The target is the iron-binding zinc finger CDGSH type domain-containing protein from Balneolaceae.

Target sequence: MRKKILTYDNDEIRVTYDIKRCIHAAECVKGLPTVFDPDKKPWIQPEHESAEKIANVIERCPTGALHYEMKKSDQSEKPSSKNRIRLNADGPVYFFGDIEVQDHDGNVVLEDTRFALCRCGGSANKPACDNSHKKLDWKADAGADKSKMPEAESDQHERLLVKLMKNGPAILGGTYTMESSEIGEVTSDRGVALCRCGASSTKPFCDGSHKDVGFEG

Starting minibinder: NPSEEDLEEYRRKERANRALYLRRKAPLMARWDELRRRGGAAAEAEIRRVYAEYARVYDDYWANRQYLP

Co-folded model of the target and the binder:
């Protein structure tokens, strides 16, 4: 996974932007267009709103392309007490919480509060989504077979492990709440395998199709 | 492979889409700038309405974006 990080500072806040993780979700541009203005140079101008407003909008960035560091307060990007996995149709799998992504060798490739996992098979920045699903006109509903996720109750989730198998699925380790418009919410601790190849007939779960399509990732 | 005709259509559509976007954006940013200088609760309420309208302008722009063939 590749990074290209730009920094935008004033006396109250440091904003960091990783170009390689931005998928143009536009929470920042639509939330504070006077700070996050793609038609200006630099496109992030933190002087136009309070540091608190900027920090709050940055936390809505679903991929973690934006981060902040407060210079004059103790506000920080803290993981929520629950790990949430959001499925939207035709797009990546979104993670929110205390997220750790490991490659197949066990190296930690990301620790973040927000992450968008490629599930279309086409990202040039795997495991992260890079919007390739739009270029491919890739289609998937927001459904999931709830029987794969036996209910577990927990008010406090531990760090969620996302273990990448070589040329295969992402295996979850820990407690999570999966959510979508089609399934509502399901809290489970079952170590499910999430499809990354785009071809599973049981999406979002792996069915072995990655071998049939020669997925590399 | 895209034809030269396909590439010309892509460029024409992109220029038109961006021109419309900038025409709709400019008065919103000018109104925001005035409201920011004024301040107060009434100005803050109107700023939220400006942001909502900008979000619609931005969504229209992205809905009409062309991908390079």
């Amino acid at each position: 996974m590749r990074k290209k990080i730009l920094t935008y500072d004033n006396d109250e806040i440091r904003v960091t932007y990783d170009i390689k993780r931005c998928i143009h979700a536009a929470e920042c541009v639509k939330g504070l267009p006077t700070v996050f203005d793609p038609d200006k140079k630099p496109w992030i101008q933190p002087e136009h709103e309070s540091a608190e407003k900027i920090a709050n909008v940055i936390e809505r960035c679903p991929t973690g392309a934006l981060h902040y560091e407060m210079k004059k307060s103790d506000q920080s990007e803290k993981p929520s007490s629950k790990n949430r996995i959001r499925l939207n149709a035709d797009g990546p799998v979104y993670f929110f919480g205390d997220i750790e992504v490991q490659d197949h060798d066990g190296n930690v490739v990301l620790e973040d509060t927000r992450f968008a996992l490629c599930r279309c098979g086409g990202s040039a920045n795997k495991p992260a989504c890079d919007n390739s699903h739009k270029k491919l006109d890739w289609k998937a509903d927001a459904g999931a077979d709830k029987s794969k996720m036996p209910e577990a109750e927990s008010d406090q989730h531990e760090r969620l492990l996302v273990k990448l198998m070589k040329n295969g699925p992402a295996i979850l380790g820990g407690t999570y709440t999966m959510e979508s418009s089609e399934i509502g919410e399901v809290t489970s601790d079952r170590g499910v395998a999430l499809c990354r190849c785009g071809a599973s007939s049981t999406k979002p779960f792996c069915d072995g199709s990655h071998k049939d399509v020669g997925f590399e990732g | 492979n895209p034809s030269e005709e396909d590439l010309e259509e892509y460029r024409r559509k992109e220029r038109a889409n961006r021109a419309l976007y900038l025409r709709r954006k400019a008065p919103l940013m000018a109104r925001w700038d005035e409201l920011r200088r004024r301040g107060g609760a009434a100005a803050e309420a109107e700023i939220r309405r400006v942001y909502a309208e900008y979000a619609r302008v931005y969504d229209d722009y992205w809905a009409n974006r062309q991908y390079l063939p």

All structures and binding outcomes here are computed predictions, not measurements.

## Design 1: Y54M

The binder takes Y54M in helix 2, and predicted binding improves. The tyrosine rests against target V29 and P33, whereas methionine lies against P33 and T34. In helix 1, binder R36 also gains contact with target H48 and a hydrogen bond to the E47 backbone. A flexible hydrophobic side chain may let the helices settle more comfortably. This becomes the baseline.

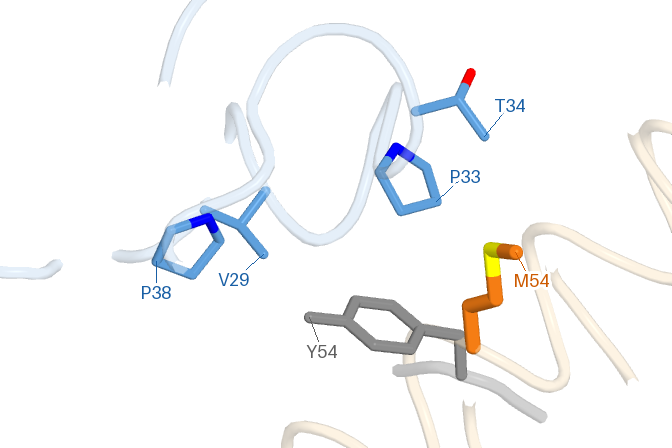
Y54M beside target V29, P33, T34 and P38, with the old side chain gray, the new one orange and target residues blue. Each close-up shows one of several predicted models, with close polar atoms joined by dashes; the text goes by what most predictions agree on, which may be fewer bonds.

## Design 2: Y21E + Y51F + A55T + D59K

With Y21E + Y51F + A55T + D59K, the binder is predicted to fall far short of the baseline. No reliable pose emerges, so the old contacts are the only guide. Y21 hydrogen-bonds to target D39, Y51 to target T34 and E49, and A55 and D59 meet target K30, the latter through a salt bridge. Putting like charges beside D39 and K30 could hurt, as could losing the Y51 hydroxyl, but the effects can't be separated.

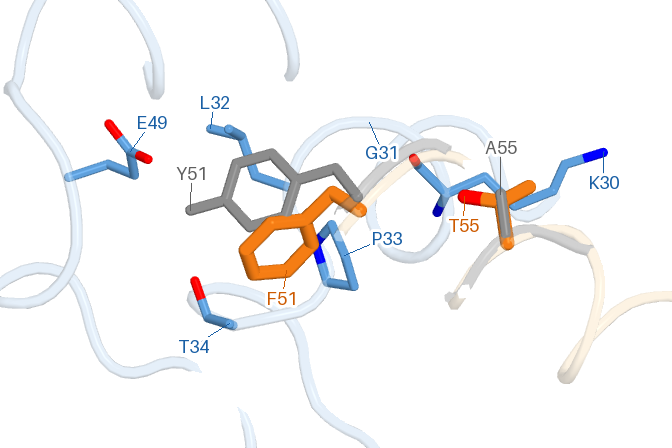
Y51F and A55T laid onto the earlier pose, near target K30, P33, T34 and E49.

## Design 3: R36Q

Following R36Q, the complex shows weaker predicted binding. The arginine reaches from helix 1 to target H48 and the E47 backbone, while the variant can't be placed with confidence. Glutamine can donate hydrogen bonds too, but it is shorter and uncharged, and probably holds that backbone less well.

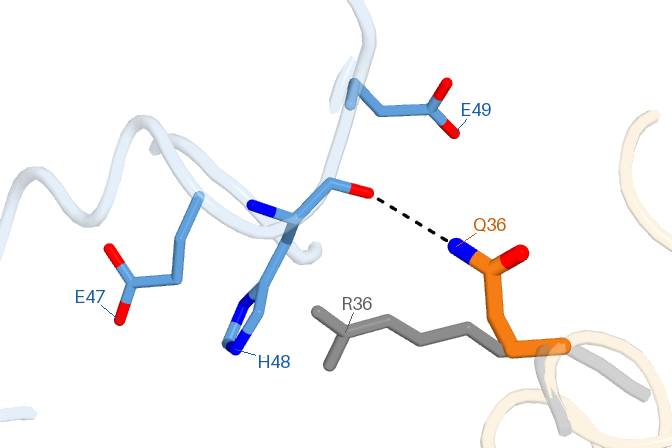
R36Q with target E47, H48 and E49.

## Design 4: K25L + P27L

For K25L + P27L, both in helix 1, the computed consequence is a large loss of binding. K25 forms salt bridges with target D37 and D39, which leucine cannot do, while P27 has no lasting contact. The new pose is uncertain. Losing the charge is the likelier cause, though replacing a proline could also reshape the helix.

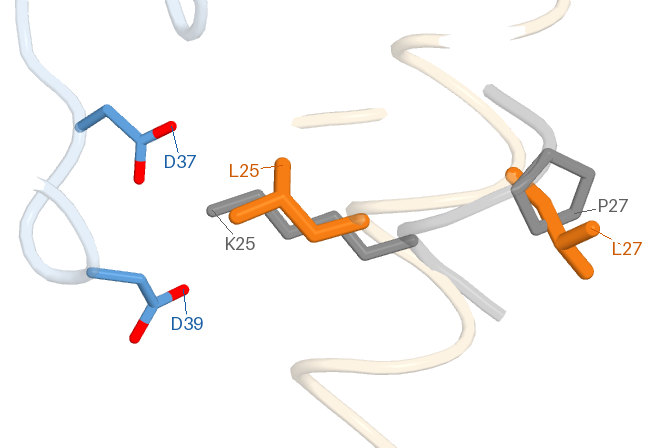
K25L + P27L overlaid on the earlier pose, with target D37 and D39.

## Design 5: Y58T

The mutation is Y58T in helix 2, and what follows is a steep drop in predicted binding. The ring covers target A26, V29 and K30, and without it no dependable pose is found. Threonine is presumably too short to span that patch, and its branched side chain is less comfortable in a helix.

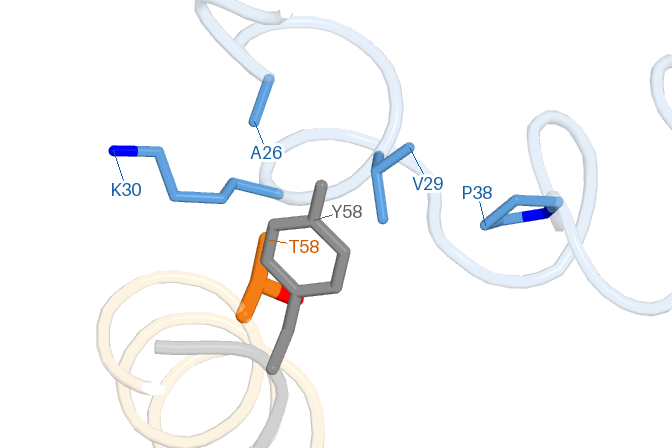
Y58T with target A26, V29, K30 and P38.

## Design 6: R18M

With R18M, the binder is expected to do far worse than the baseline. R18 in helix 1 makes a salt bridge with target D39, and the variant has no convincing placement. Methionine keeps much of the length but none of the charge, suggesting that the ion pair is what counts.

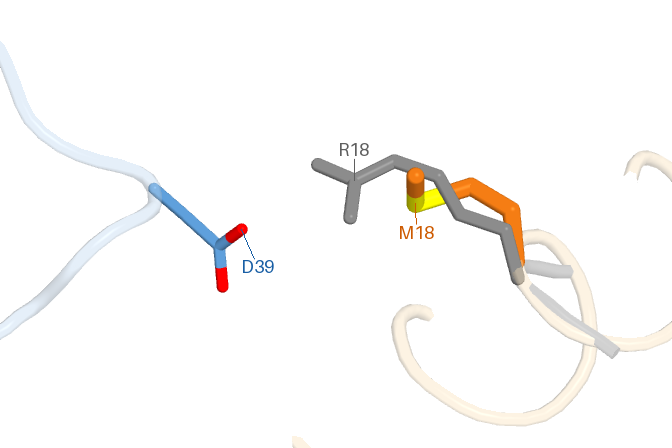
R18M laid onto the earlier pose, beside target D39.

## Design 7: D33E

After D33E in helix 1, the complex shows improved predicted binding. Neither aspartate nor glutamate stays in contact with the target, and the salt bridge between binder E44 and target K53 disappears. The contacts don't explain this gain. D33E joins Y54M in the baseline.

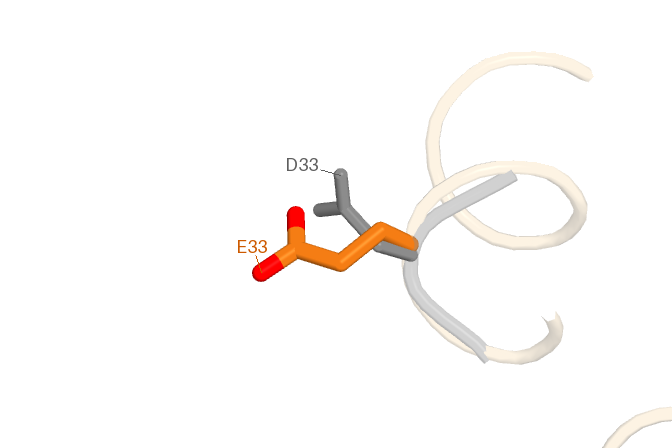
D33E, with no target residue near enough to draw.

## Design 8: K25Y

The predicted result of K25Y is a large loss of binding. Tyrosine cannot reproduce the lysine's salt bridges to target D37 and D39, and the pose becomes unreliable. Here position 25 changes alone, which strengthens the inference from design 4 that this acidic loop wants a positive partner.

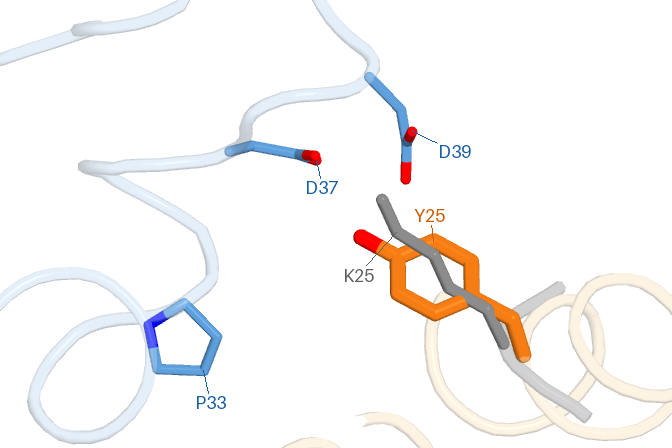
K25Y overlaid on the earlier pose, with target P33, D37 and D39.

## Design 9: M29Y + R48E

The binder is changed by M29Y + R48E, and modelled binding strengthens. In helix 1, Y29 keeps the methionine's contact with target T34 and extends to K40. In helix 2, R48 has no steady partner, whereas E48 forms a salt bridge with target K53, despite sitting near the like charge of target E49. Binder W32 also gains a hydrogen bond to target T34. Either mutation could be responsible, and both are carried forward.

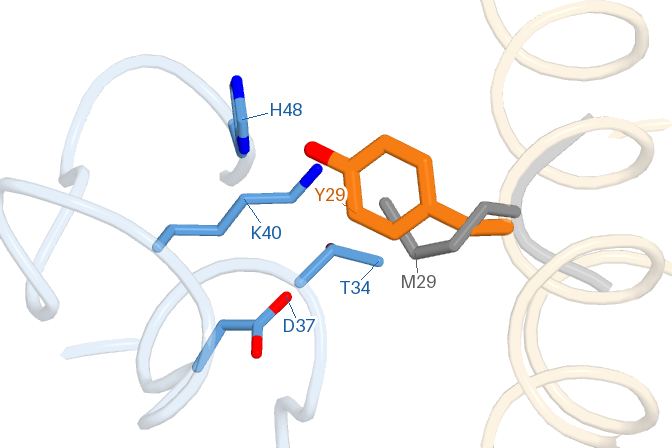
M29Y with target T34, D37, K40 and H48.

## Design 10: Y29N

With Y29N, the binder is predicted to underperform the baseline. Asparagine only grazes target T34 and no longer reaches K40. Since methionine and tyrosine both sit against T34, the position seems to need more reach and packing surface than a small polar residue offers.

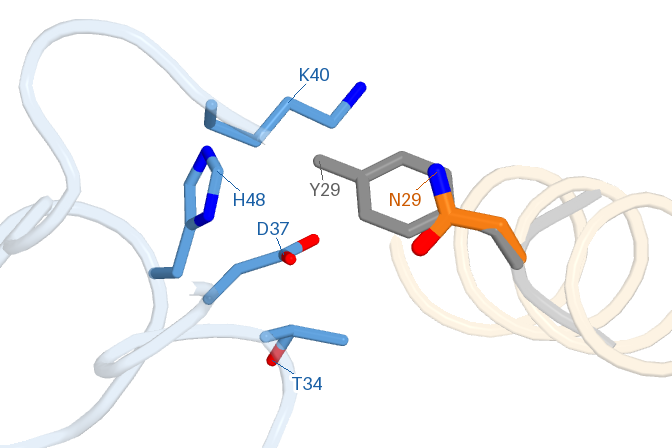
Y29N with target T34, D37, K40 and H48.

## Design 11: W32S

Following W32S in helix 1, computed binding is badly impaired. The indole lies against target T34 and H48 and hydrogen-bonds to T34, which serine hardly reaches. Packing also slips between binder Y21 and target D39, and between binder M54 and target T34, although binder E44 regains its salt bridge to target K53. The tryptophan appears to help seat the wider interface.

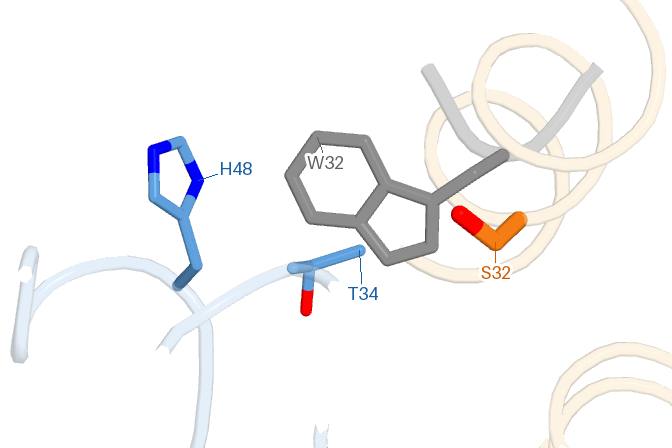
W32S with target T34 and H48.

## Design 12: S3D

S3D makes essentially no difference to predicted binding. The position is at the start of helix 1, where neither residue engages the target. Aspartate often suits the beginning of a helix, but no benefit shows here, and the baseline stays as it is.

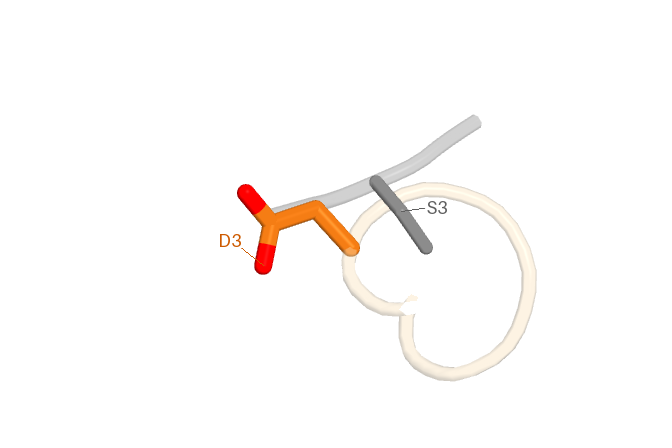
S3D, with no target residue within drawing range.

## Design 13: L68F + P69W

The binder takes L68F + P69W at its C terminus, with no net effect on predicted binding. Neither position holds a steady target contact before or after, so the larger aromatic surfaces apparently find nothing to settle against. The baseline is unchanged.

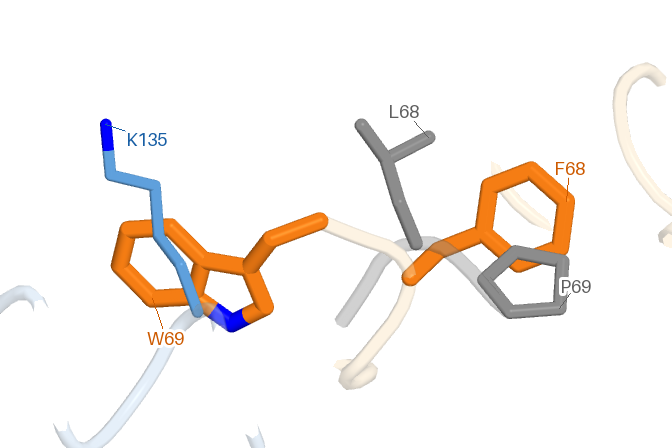
L68F + P69W with target K135, the old binder laid onto the new pose.

## Design 14: E48Q

With E48Q, the binder is expected to perform much like the baseline. Glutamine gives up the salt bridge and only brushes target K53, but it also escapes the like charge of target E49. Binder E44 takes over both the salt bridge and the unfavorable neighbor, which may explain the even result. The baseline keeps E48.

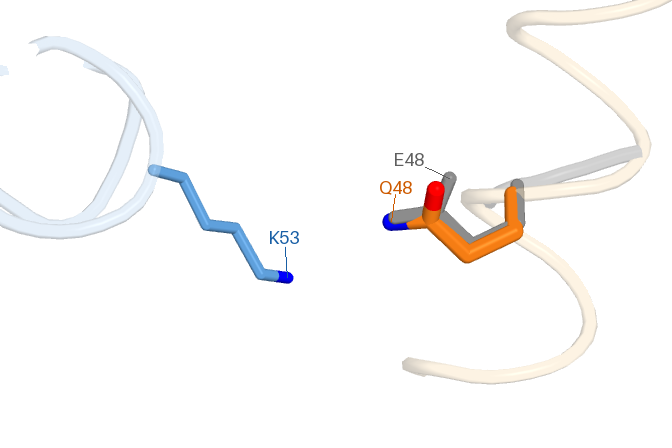
E48Q beside target K53.

## Design 15: K25D + Y29N + M54L + A55Y

Following K25D + Y29N + M54L + A55Y, the complex shows far poorer predicted binding. There is no trustworthy pose, but K25D would put an acid where lysine pairs with target D37 and D39, and Y29N is already unfavorable alone. M54L could disturb the fit against target P33 and T34, and A55Y could crowd target K30, though neither is tested separately.

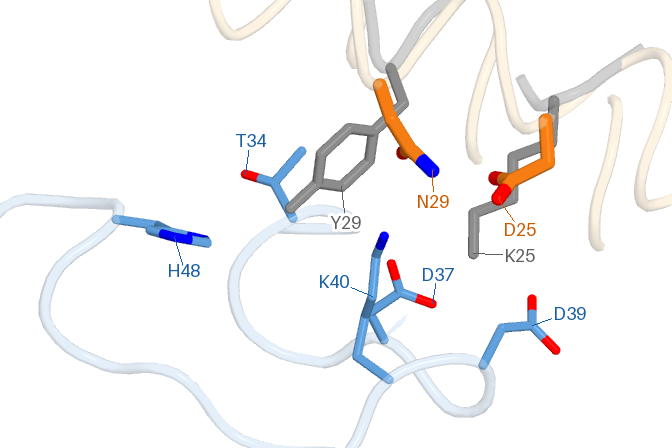
K25D and Y29N laid onto the earlier pose, with target T34, D37, D39, K40 and H48.

## Design 16: Y21I + Y51M + Y58F + D59H

The computed consequence of Y21I + Y51M + Y58F + D59H is a large loss of binding. These mutations remove the groups that hydrogen-bond to target D39 (from Y21) and target T34 and E49 (from Y51), along with the Y58 hydroxyl and the acid that pairs with target K30. The variant's placement is uncertain. As in design 2, lost polar contacts are a plausible cause, but no single mutation can be blamed.

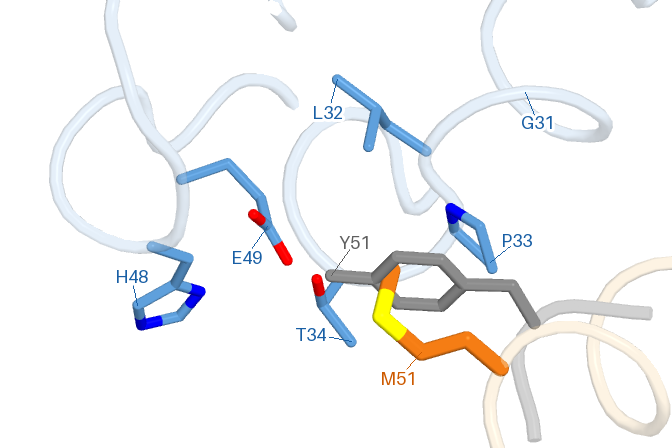
Y51M with target L32, P33, T34 and E49 among its neighbors.

## Design 17: S3D + P69W

The binder is changed by S3D + P69W, and modelled binding stays about level. These positions lie at opposite ends of the chain, and neither has a persistent target contact in either form, consistent with designs 12 and 13. The baseline stands.

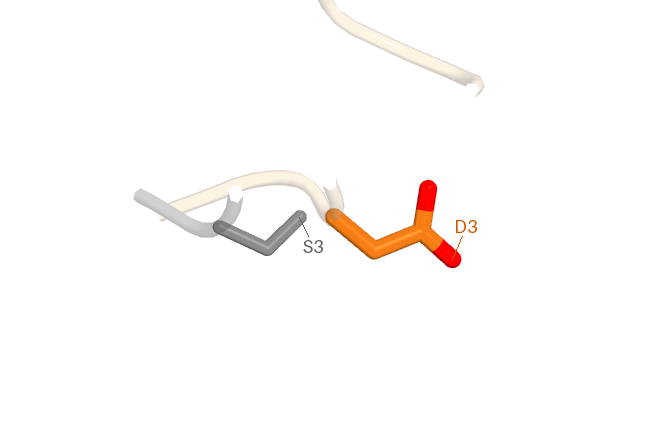
S3D, with no target residue close enough to show.

## Design 18: S3D + W62R + L68F + P69W

With S3D + W62R + L68F + P69W, the binder is predicted to outperform the baseline. W62 in helix 2 has no stable contact, whereas R62 hydrogen-bonds to the backbone of target H24 and leans on A26, although it comes near the positive target K30. Binder Y58 trades its contact with target K30 for P38.

The other three mutations still make no steady contact and are neutral in the earlier combinations. That makes W62R the likely source of the gain, though it is never tested alone. All four are kept.

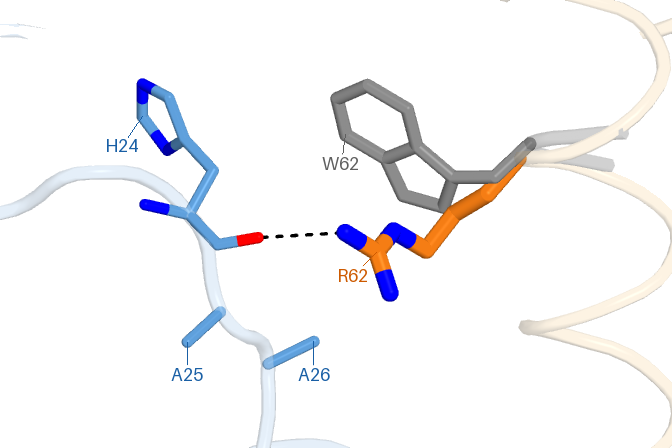
W62R with target H24, A25 and A26.

## The best design

Design 18 is the best overall, with predicted binding far better than the starting binder's and a confidently modelled interface. It carries S3D + M29Y + D33E + R48E + Y54M + W62R + L68F + P69W.

Final sequence: NPDEEDLEEYRRKERANRALYLRRKAPLYARWEELRRRGGAAAEAEIERVYAEMARVYDDYRANRQYFW

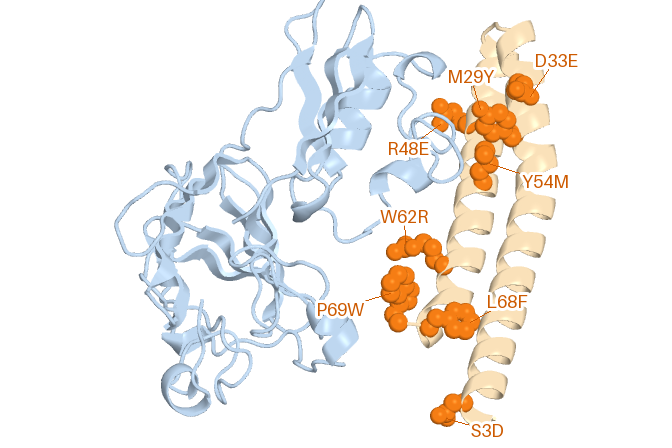
The whole final complex, with the target pale blue, the binder pale orange and side chains that differ from the start as orange spheres.

## What this target wants

The predictions favor positive charge facing the target's D37 and D39 loop. Binder R18 and K25 supply it, with Y21 adding a hydrogen bond. Further along helix 1, they favor large side chains: Y29 against target T34 and K40, W32 against target T34 and H48, and R36 reaching the target E47 backbone.

On helix 2, the preferred arrangement has a flexible hydrophobic M54 over target P33 and T34 and an aromatic Y58 over target A26 and V29, probably helped by R62 as a long hydrogen-bond donor to the target H24 backbone. The best design also keeps Y51 across target L32 to T34 and E49, and a small A55 and acidic D59 beside target K30, though these are only varied in groups. An acid near target K53 can apparently come from binder position 44 or 48. E33 is favored over aspartate for no evident contact reason, and the mutations at the chain ends matter little by themselves.

The changes to avoid, going by these predictions, are removing the positive charge at binder position 18, 25 or 36, swapping the aromatics at 29, 32 or 58 for small polar residues, and replacing several polar interface contacts at once.